Client: How does a binder grip greasy side chains that lie among lysines and arginine, while also satisfying the polar backbone of a neighbouring strand? That is the problem at this site on the bacterial mRNA interferase YafQ.

The target sequence is: MKYQLKITRSFKIDYKKLNKQETQDTDEIIKKLLDDSPLEEKNHDHELTGNYSGYRECHVHPDLLLVYKKDSDECVLVMTCYRISSHTNIFDIKKSQKK

The starting nanobody is: EVQLVESGGGLVQPGGSLRLSCAASGFDFAFYNLYWVRQAPGKGLEWVATIRWVVNQKYYVDSVKGRFTISRDNAKKSLYLQMNSLRAEDTAVYYCARDKDDGYYYYYGPFDSGYRGQGTLVTVSS

Predicted starting complex, target first:
């Protein structure tokens, strides 16, 4: 794989809540992103704006969103997964304040 | 209490194969990075392989690439190391190990977390 995977504590909490199918589908998307392989159009992979500028988002399902970022750290390519949850859980300010 | 119990070691000729197993208990197995380390006679610990819990991304030390395969079965709470084309220099005590419990880790290779089993001896000798 081209990228090293890094996760946040928030991602770990989100990921543990996924059912089996959601987990499998999420893992498939993460594998493609780690290989720097293109996603399908249905995944709507794009940059975020506003308070989330610099992050990317894609849709594993219509309301199951992966928030991630690709960086270079000391000559190693790193992909950090930040969230894997519904739009409301990720962008609702009441929930996002926990960190 | 975290427990890791290795098995499957033994005496094998060069070019042979072994499959190591590690039975785990006392922690949420599916959500930890796991790895194999080994200690050859008179040597320090050497990292061998890592499997991450998200996407099962796998990493190997260069000397074992293409010969060893790390895998996990979350339902059985078990970690495996399939070792093929064994060489005399693979002779060591093999330990399975678990990453730290913080859910956050660096992308460099694994550090010794202190969560390691008792080991299983692999001897490769003609």
């Amino acid at each position: 794989m081209k990228y090293q995977l890094k996760i946040t504590r928030s991602f770990k909490i989100d990921y543990k809540k996924l059912n089996k199918q959601e987990t499998q589908d999420t893992d498939e998307i993460i594998k493609k992103l780690l290989d720097d392989s293109p996603l399908e159009e249905k995944n709507h992979d794009h940059e975020l704006t506003g308070n989330y500028s610099g992050y990317r988002e894609c849709h594993v399902h219509p309301d199951l969103l992966l928030v991630y970022k690709k960086d270079s750290d000391e000559c190693v390519l790193v992909m950090t997964c930040y969230r894997i949850s519904s739009h409301t859980n990720i962008f609702d300010i009441k929930k996002s304040q926990k960190k | 209490e975290v427990q890791l119990v290795e098995s499957g070691g033994g005496l094998v000729q060069p070019g042979g194969s072994l499959r190591l197993s590690c039975a785990a208990s006392g922690f949420d197995f599916a959500f930890y990075n796991l790895y194999w380390v080994r200690q050859a006679p008179g040597k320090g610990l050497e990292w061998v392989a890592t499997i991450r819990w998200v996407v099962n991304q796998k990493y190997y030390v260069d000397s074992v690439k293409g010969r060893f395969t790390i895998s996990r079965d979350n339902a059985k709470k078990s970690l495996y190391l399939q070792m093929n084309s064994l060489r005399a220099e693979d002779t060591a005590v093999y330990y399975c190990a678990r990453d730290k419990d913080d859910g956050y880790y660096y992308y460099y290779g694994p550090f010794d977390s202190g969560y390691r089993g008792q080991g299983t001896l692999v001897t490769v000798s003609s």

Consultant: It starts with CDR2 against the target's Leu5, Ile7, Tyr15 and Ile30, CDR1 beside the helix bearing Lys12 and Lys16, and CDR3 along the strand from Gln4 to Ile7. Numbering is sequential along each chain, with no antibody scheme. All structures and effects on binding here are computed, not measured.

Client: The first round changes the binder's phenylalanine 31 to proline, aspartate 102 to serine and tyrosine 105 to phenylalanine. Phe31 rests on target Tyr15 and Lys16, its backbone hydrogen-bonded to Lys12. Asp102 grazes target Arg9, and Tyr105 lies against target Ile7.

Consultant: The calculation disfavors the set and cannot place the binder reliably. Proline may disturb CDR1's backbone, but no swap can be blamed alone.

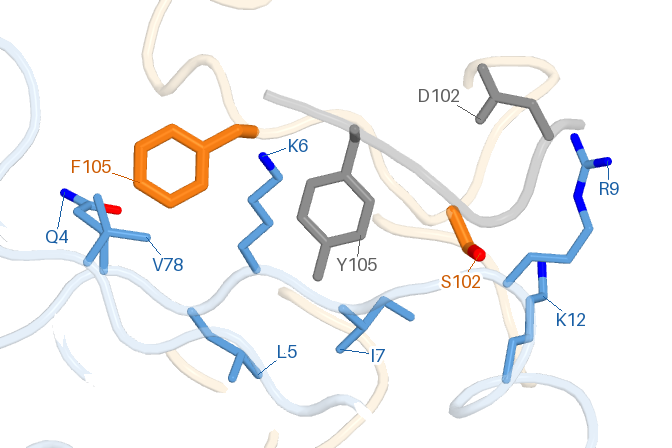
Tyrosine 105 to phenylalanine and aspartate 102 to serine, overlaid on the earlier pose, with old side chains gray, new ones orange, and target residues including Ile7 and Arg9 blue. Throughout, dashed lines are the polar contacts of just the one model drawn; only those that persist from model to model count as bonds in the text.

Client: What about tyrosine 107 to phenylalanine? This CDR3 ring contacts target Gln4, Val76 and Val78.

Consultant: The modelled interaction gets weaker, with no dependable geometry. Only a hydroxyl is removed, so it may matter in this starting arrangement, though the contacts don't show how.

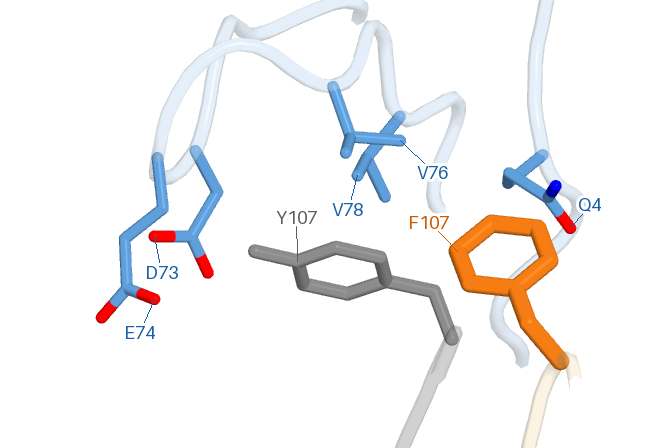
Tyrosine 107 to phenylalanine, overlaid on the earlier pose near target Gln4, Val76 and Val78.

Client: And phenylalanine 31 to tryptophan, where the ring meets target Tyr15 and Lys16?

Consultant: It is disfavored, and the binder's placement is uncertain. The double ring may be too bulky beside that helix.

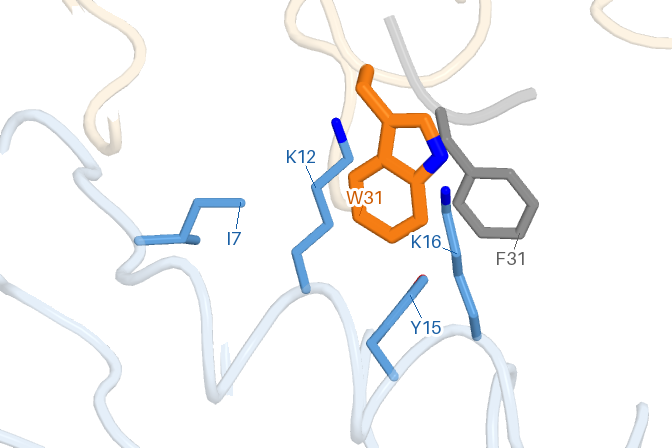
Phenylalanine 31 to tryptophan, with target Lys12, Tyr15 and Lys16.

Client: Next are glutamine 57 to threonine, aspartate 102 to glutamine and tyrosine 108 to asparagine. Gln57 touches target Met1 and hydrogen-bonds to the backbone of Tyr3. Asp102 brushes target Arg9, and Tyr108 has no regular partner.

Consultant: The prediction hardly moves, so the starting design remains the baseline. The binder shifts, Thr57 only skims Met1, and the other new residues hold no contact. Binder Arg52 also loses its hydrogen bond to target Leu5's backbone. Why these losses cost so little is unclear.

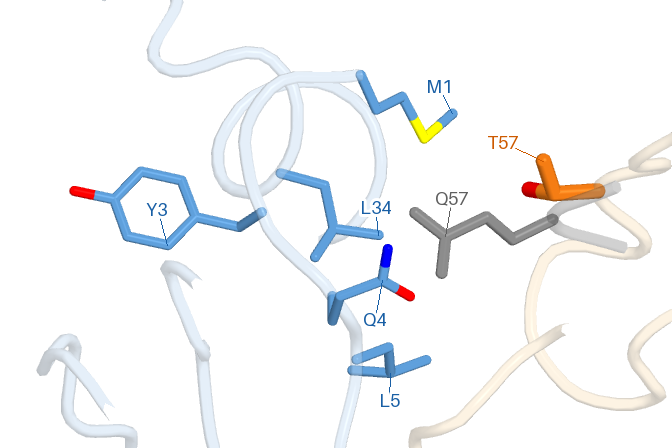
Glutamine 57 to threonine, with target Met1, Tyr3 and Leu34.

Client: What does phenylalanine 31 to tyrosine do at that same spot against target Tyr15 and Lys16?

Consultant: The calculation favors it, and Tyr31 enters the baseline. It keeps the backbone bond to target Lys12 and the Lys16 contact, although the Tyr15 contact and binder Arg52's bond to target Leu5 drop out. A single ring with a polar tip may suit these lysines, but no new contact explains the gain.

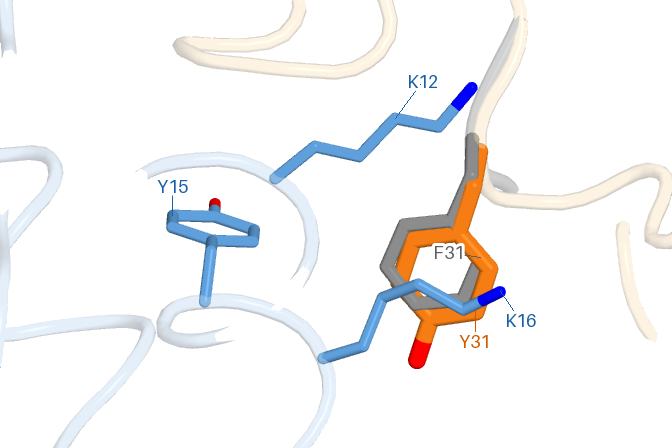
Phenylalanine 31 to tyrosine, with target Lys12, Tyr15 and Lys16.

Client: Then valine 55 to threonine, in CDR2? The valine leans on target Ile30 and Lys31.

Consultant: The computed result is level, and valine stays. Thr55 keeps both contacts and meets target Asp27, including through a backbone hydrogen bond. Having nearly valine's shape, it probably fills the same space.

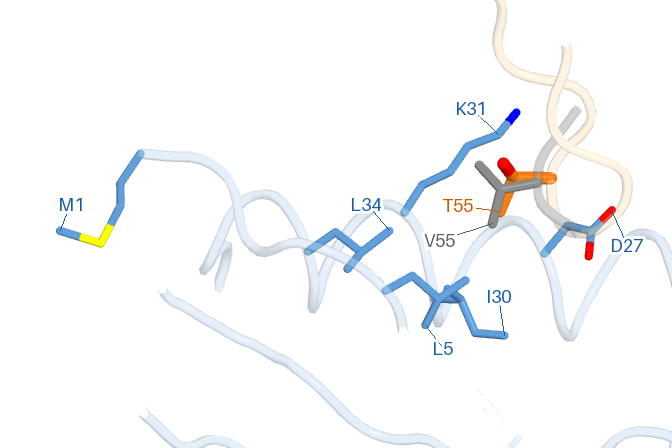
Valine 55 to threonine, with target Asp27, Ile30 and Lys31.

Client: How about tryptophan 53 to phenylalanine? This CDR2 ring sits among target Ile7, Lys12 and Tyr15.

Consultant: The modelled interaction gets much stronger, and Phe53 is carried forward. It touches the same residues, while binder Tyr31 regains target Tyr15. The smaller ring plausibly lets both loops settle against the helix, where even lysine offers a greasy stretch of carbon chain.

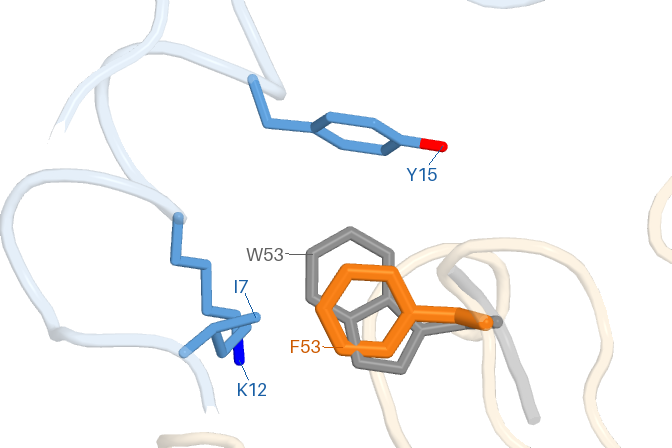
Tryptophan 53 to phenylalanine, with target Ile7, Lys12 and Tyr15.

Client: A CDR3 round combines aspartate 102 to glycine, glycine 103 to lysine and tyrosine 105 to phenylalanine. Asp102 now has no stable contact, Gly103 hydrogen-bonds to target Ile7 backbone to backbone, and Tyr105 grazes target Gln4 and Lys6.

Consultant: That is heavily disfavored. The binder sits differently, with Gly102 and Lys103 unengaged and Phe105 just reaching target Gln24. Lysine may be unwelcome near this positively charged surface, and moving a glycine could reshape the loop, but the effects can't be separated.

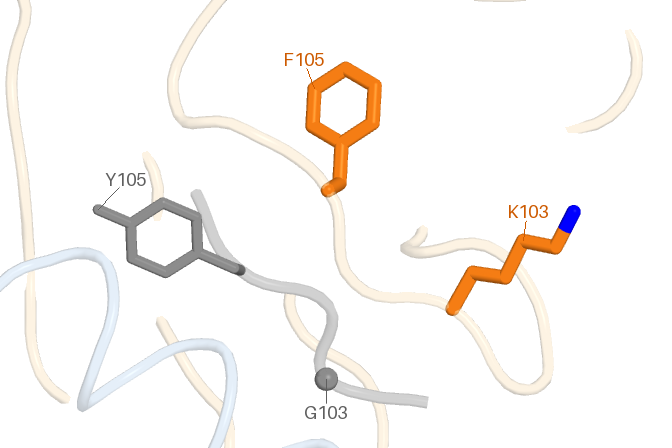
Tyrosine 105 to phenylalanine and glycine 103 to lysine, with the old binder overlaid on the new pose.

Client: What of aspartate 99 to leucine, at a CDR3 position with no lasting hold on the target?

Consultant: Predicted binding is essentially unchanged, and the swap is dropped. Binder Tyr106 picks up target Lys6, but Leu99 finds no partner, so it probably buries no extra target surface.

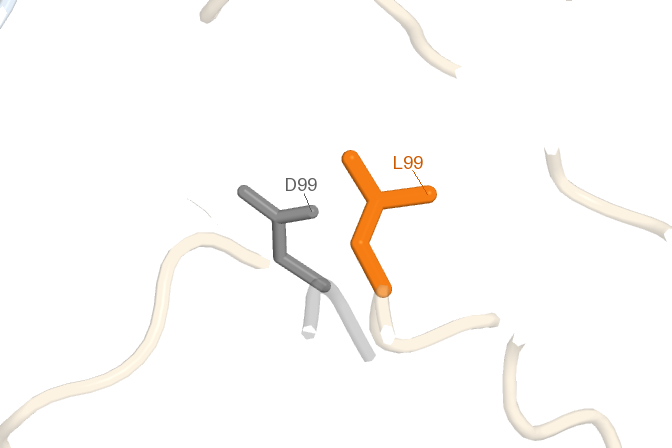
Aspartate 99 to leucine in the binder.

Client: And glycine 103 to tryptophan, at the backbone link to target Ile7?

Consultant: The calculation is indifferent, so glycine remains. Trp103 loses the hydrogen bond and only brushes Ile7. That suggests the bond is dispensable and bulk is tolerated here.

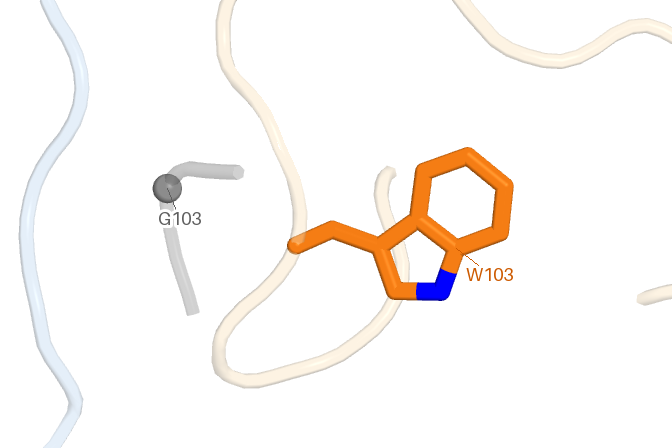
Glycine 103 to tryptophan, with the old binder overlaid on the new pose.

Client: What happens with valine 54 to tryptophan? This CDR2 valine nestles against target Leu5 and Tyr15.

Consultant: The modelled interaction gets far weaker, and no trustworthy arrangement emerges. Valine seems to fill a tight hollow between strand and helix that cannot take an indole.

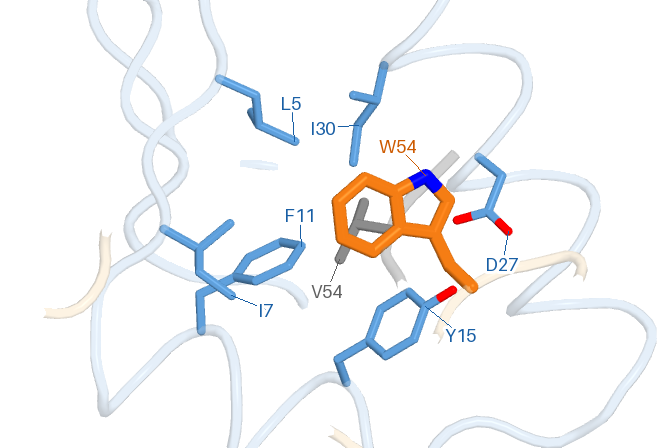
Valine 54 to tryptophan, with target Leu5, Ile7, Phe11 and Tyr15.

Client: Next door, valine 55 to isoleucine? In this baseline, Val55 contacts target Asp27, Ile30 and Lys31, with a backbone hydrogen bond to Asp27.

Consultant: This one is disfavored by the calculation. Ile55 keeps Asp27 and Ile30 and reaches target Met1, but loses Lys31 and the hydrogen bond. Since threonine is tolerated, the extra carbon may be pushing the loop off the helix.

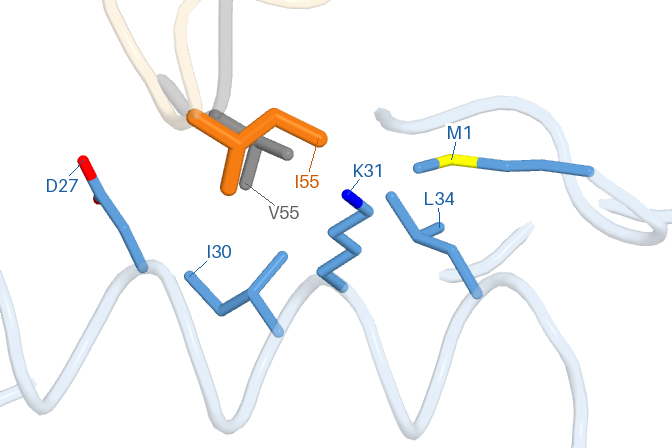
Valine 55 to isoleucine, with target Met1, Asp27, Ile30 and Lys31.

Client: Now take glycine 103 to aspartate, tyrosine 107 to serine and phenylalanine 111 to aspartate. The backbones of Gly103 and Tyr107 bond to target Ile7 and Gln4 respectively, while Phe111 has no consistent contact.

Consultant: The prediction is about even, and the baseline stands. None of the new residues engages the target steadily, but binder Tyr104 settles onto target Ile7, Thr8 and Arg9, perhaps compensating for the lost bonds.

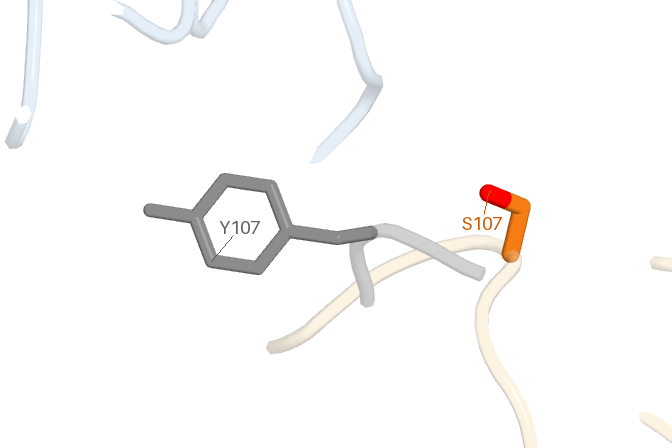
Tyrosine 107 to serine, with the old binder overlaid on the new pose.

Client: What about tyrosine 107 to asparagine alone, given its backbone bond to target Gln4?

Consultant: It is neither favored nor disfavored, and isn't kept. Asn107 lets go, and binder Tyr108 comes against Gln4, apparently standing in for its neighbour.

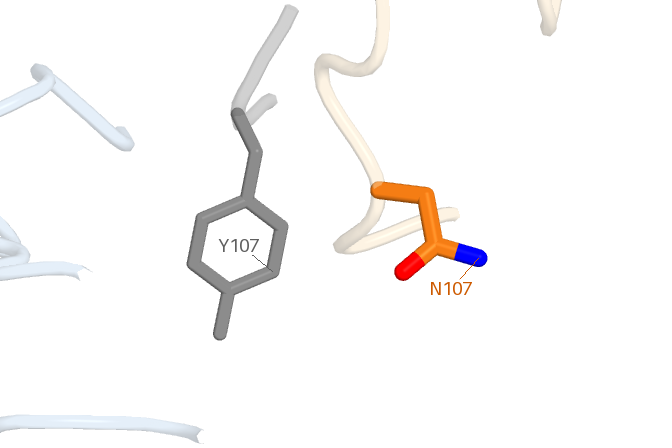
Tyrosine 107 to asparagine, with the old binder overlaid on the new pose.

Client: Another round has arginine 52 to lysine, valine 55 to alanine and glycine 103 to aspartate. Arg52 lies on target Leu5 and bonds to its backbone. Val55 meets target Asp27, Ile30 and Lys31, and Gly103 bonds to target Ile7.

Consultant: Together they strengthen the modelled interaction, and all three join the baseline. Lys52 keeps the hydrogen bond, Ala55 keeps valine's contacts, and Asp103 trades Ile7 for target Thr8. Binder Val54 now also reaches target Ile7 and Phe11, and binder Gln57 reaches target Leu34. Slimmer side chains may let CDR2 sit deeper, and aspartate may suit the basic surroundings, but no swap is tested alone.

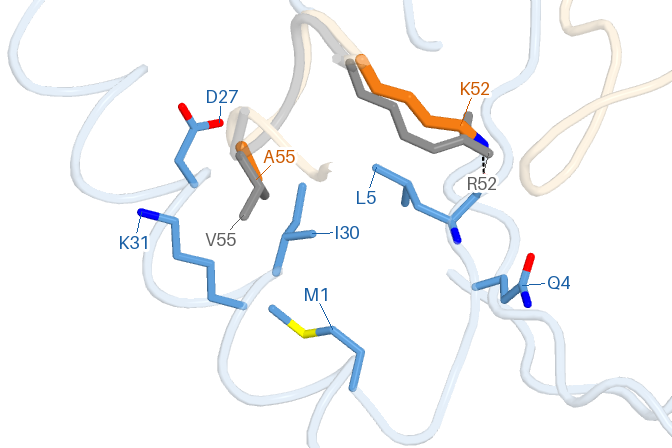
Valine 55 to alanine and arginine 52 to lysine, with target Leu5, Asp27, Ile30 and Lys31.

Client: And tyrosine 107 to leucine with glycine 114 to alanine? Tyr107 now rests against target Gln4, while Gly114, also in CDR3, has no firm contact.

Consultant: The pair is favored and becomes part of the baseline. Leu107 still meets Gln4, Ala114 stays unengaged, and binder Tyr59 gains target Met1. Leucine might fit the strand more neatly, or alanine might stiffen the loop. Either could be responsible.

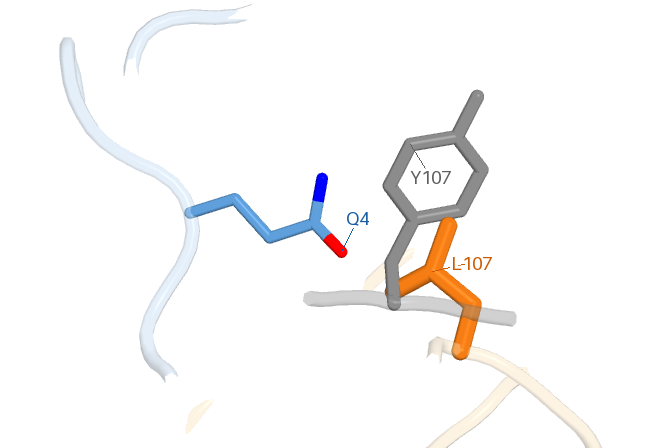
Tyrosine 107 to leucine, with target Gln4.

Client: How does lysine 58 to arginine fare? This CDR2 lysine only skims target Met1.

Consultant: The calculation sees little difference, so lysine stays. Arg58 has no persistent contact, and exchanging positive side chains at the rim probably matters little.

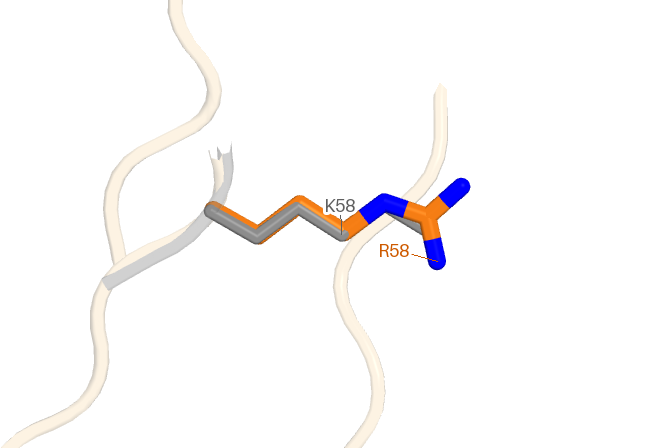
Lysine 58 to arginine in the binder.

Client: Which design comes out best overall?

Consultant: The one carrying Tyr31, Lys52, Phe53, Ala55, Asp103, Leu107 and Ala114. Its modelled interaction is far stronger than the starting design's, and its interface is confidently predicted.

Its sequence is: EVQLVESGGGLVQPGGSLRLSCAASGFDFAYYNLYWVRQAPGKGLEWVATIKFVANQKYYVDSVKGRFTISRDNAKKSLYLQMNSLRAEDTAVYYCARDKDDDYYYLYGPFDSAYRGQGTLVTVSS

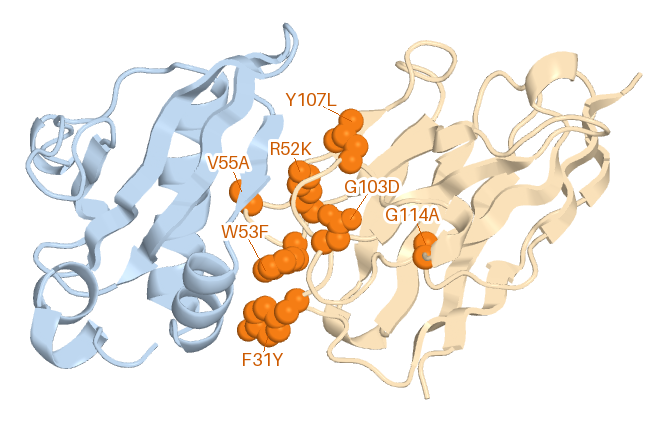
The whole final complex, with the target pale blue, the binder pale orange and side chains that differ from the start as orange spheres.

Client: So what does this target want from a binder?

Consultant: The predictions favor a compact hydrophobic CDR2: Phe53 against target Ile7, Lys12 and Tyr15, Val54 among target Leu5, Ile7, Phe11 and Tyr15, and a small residue at 55 beside target Asp27 and Ile30. At binder position 31, they prefer tyrosine against target Tyr15 and Lys16.

Polar contacts surround that core. Binder Lys52 and Tyr59 hydrogen-bond to target Leu5's backbone, while binder Asp28 and Asp102 form salt bridges with target Lys16 and Arg9, though no round isolates their worth. CDR3 is more forgiving at 103 and 107, depending on the surrounding sequence.

The calculations argue against tryptophan at binder positions 31, 53 and 54, and isoleucine at 55. They also disfavor phenylalanine at 107 in the starting design, and the combinations containing Pro31 or Lys103. At the centre of this site, they favor a close fit over added bulk.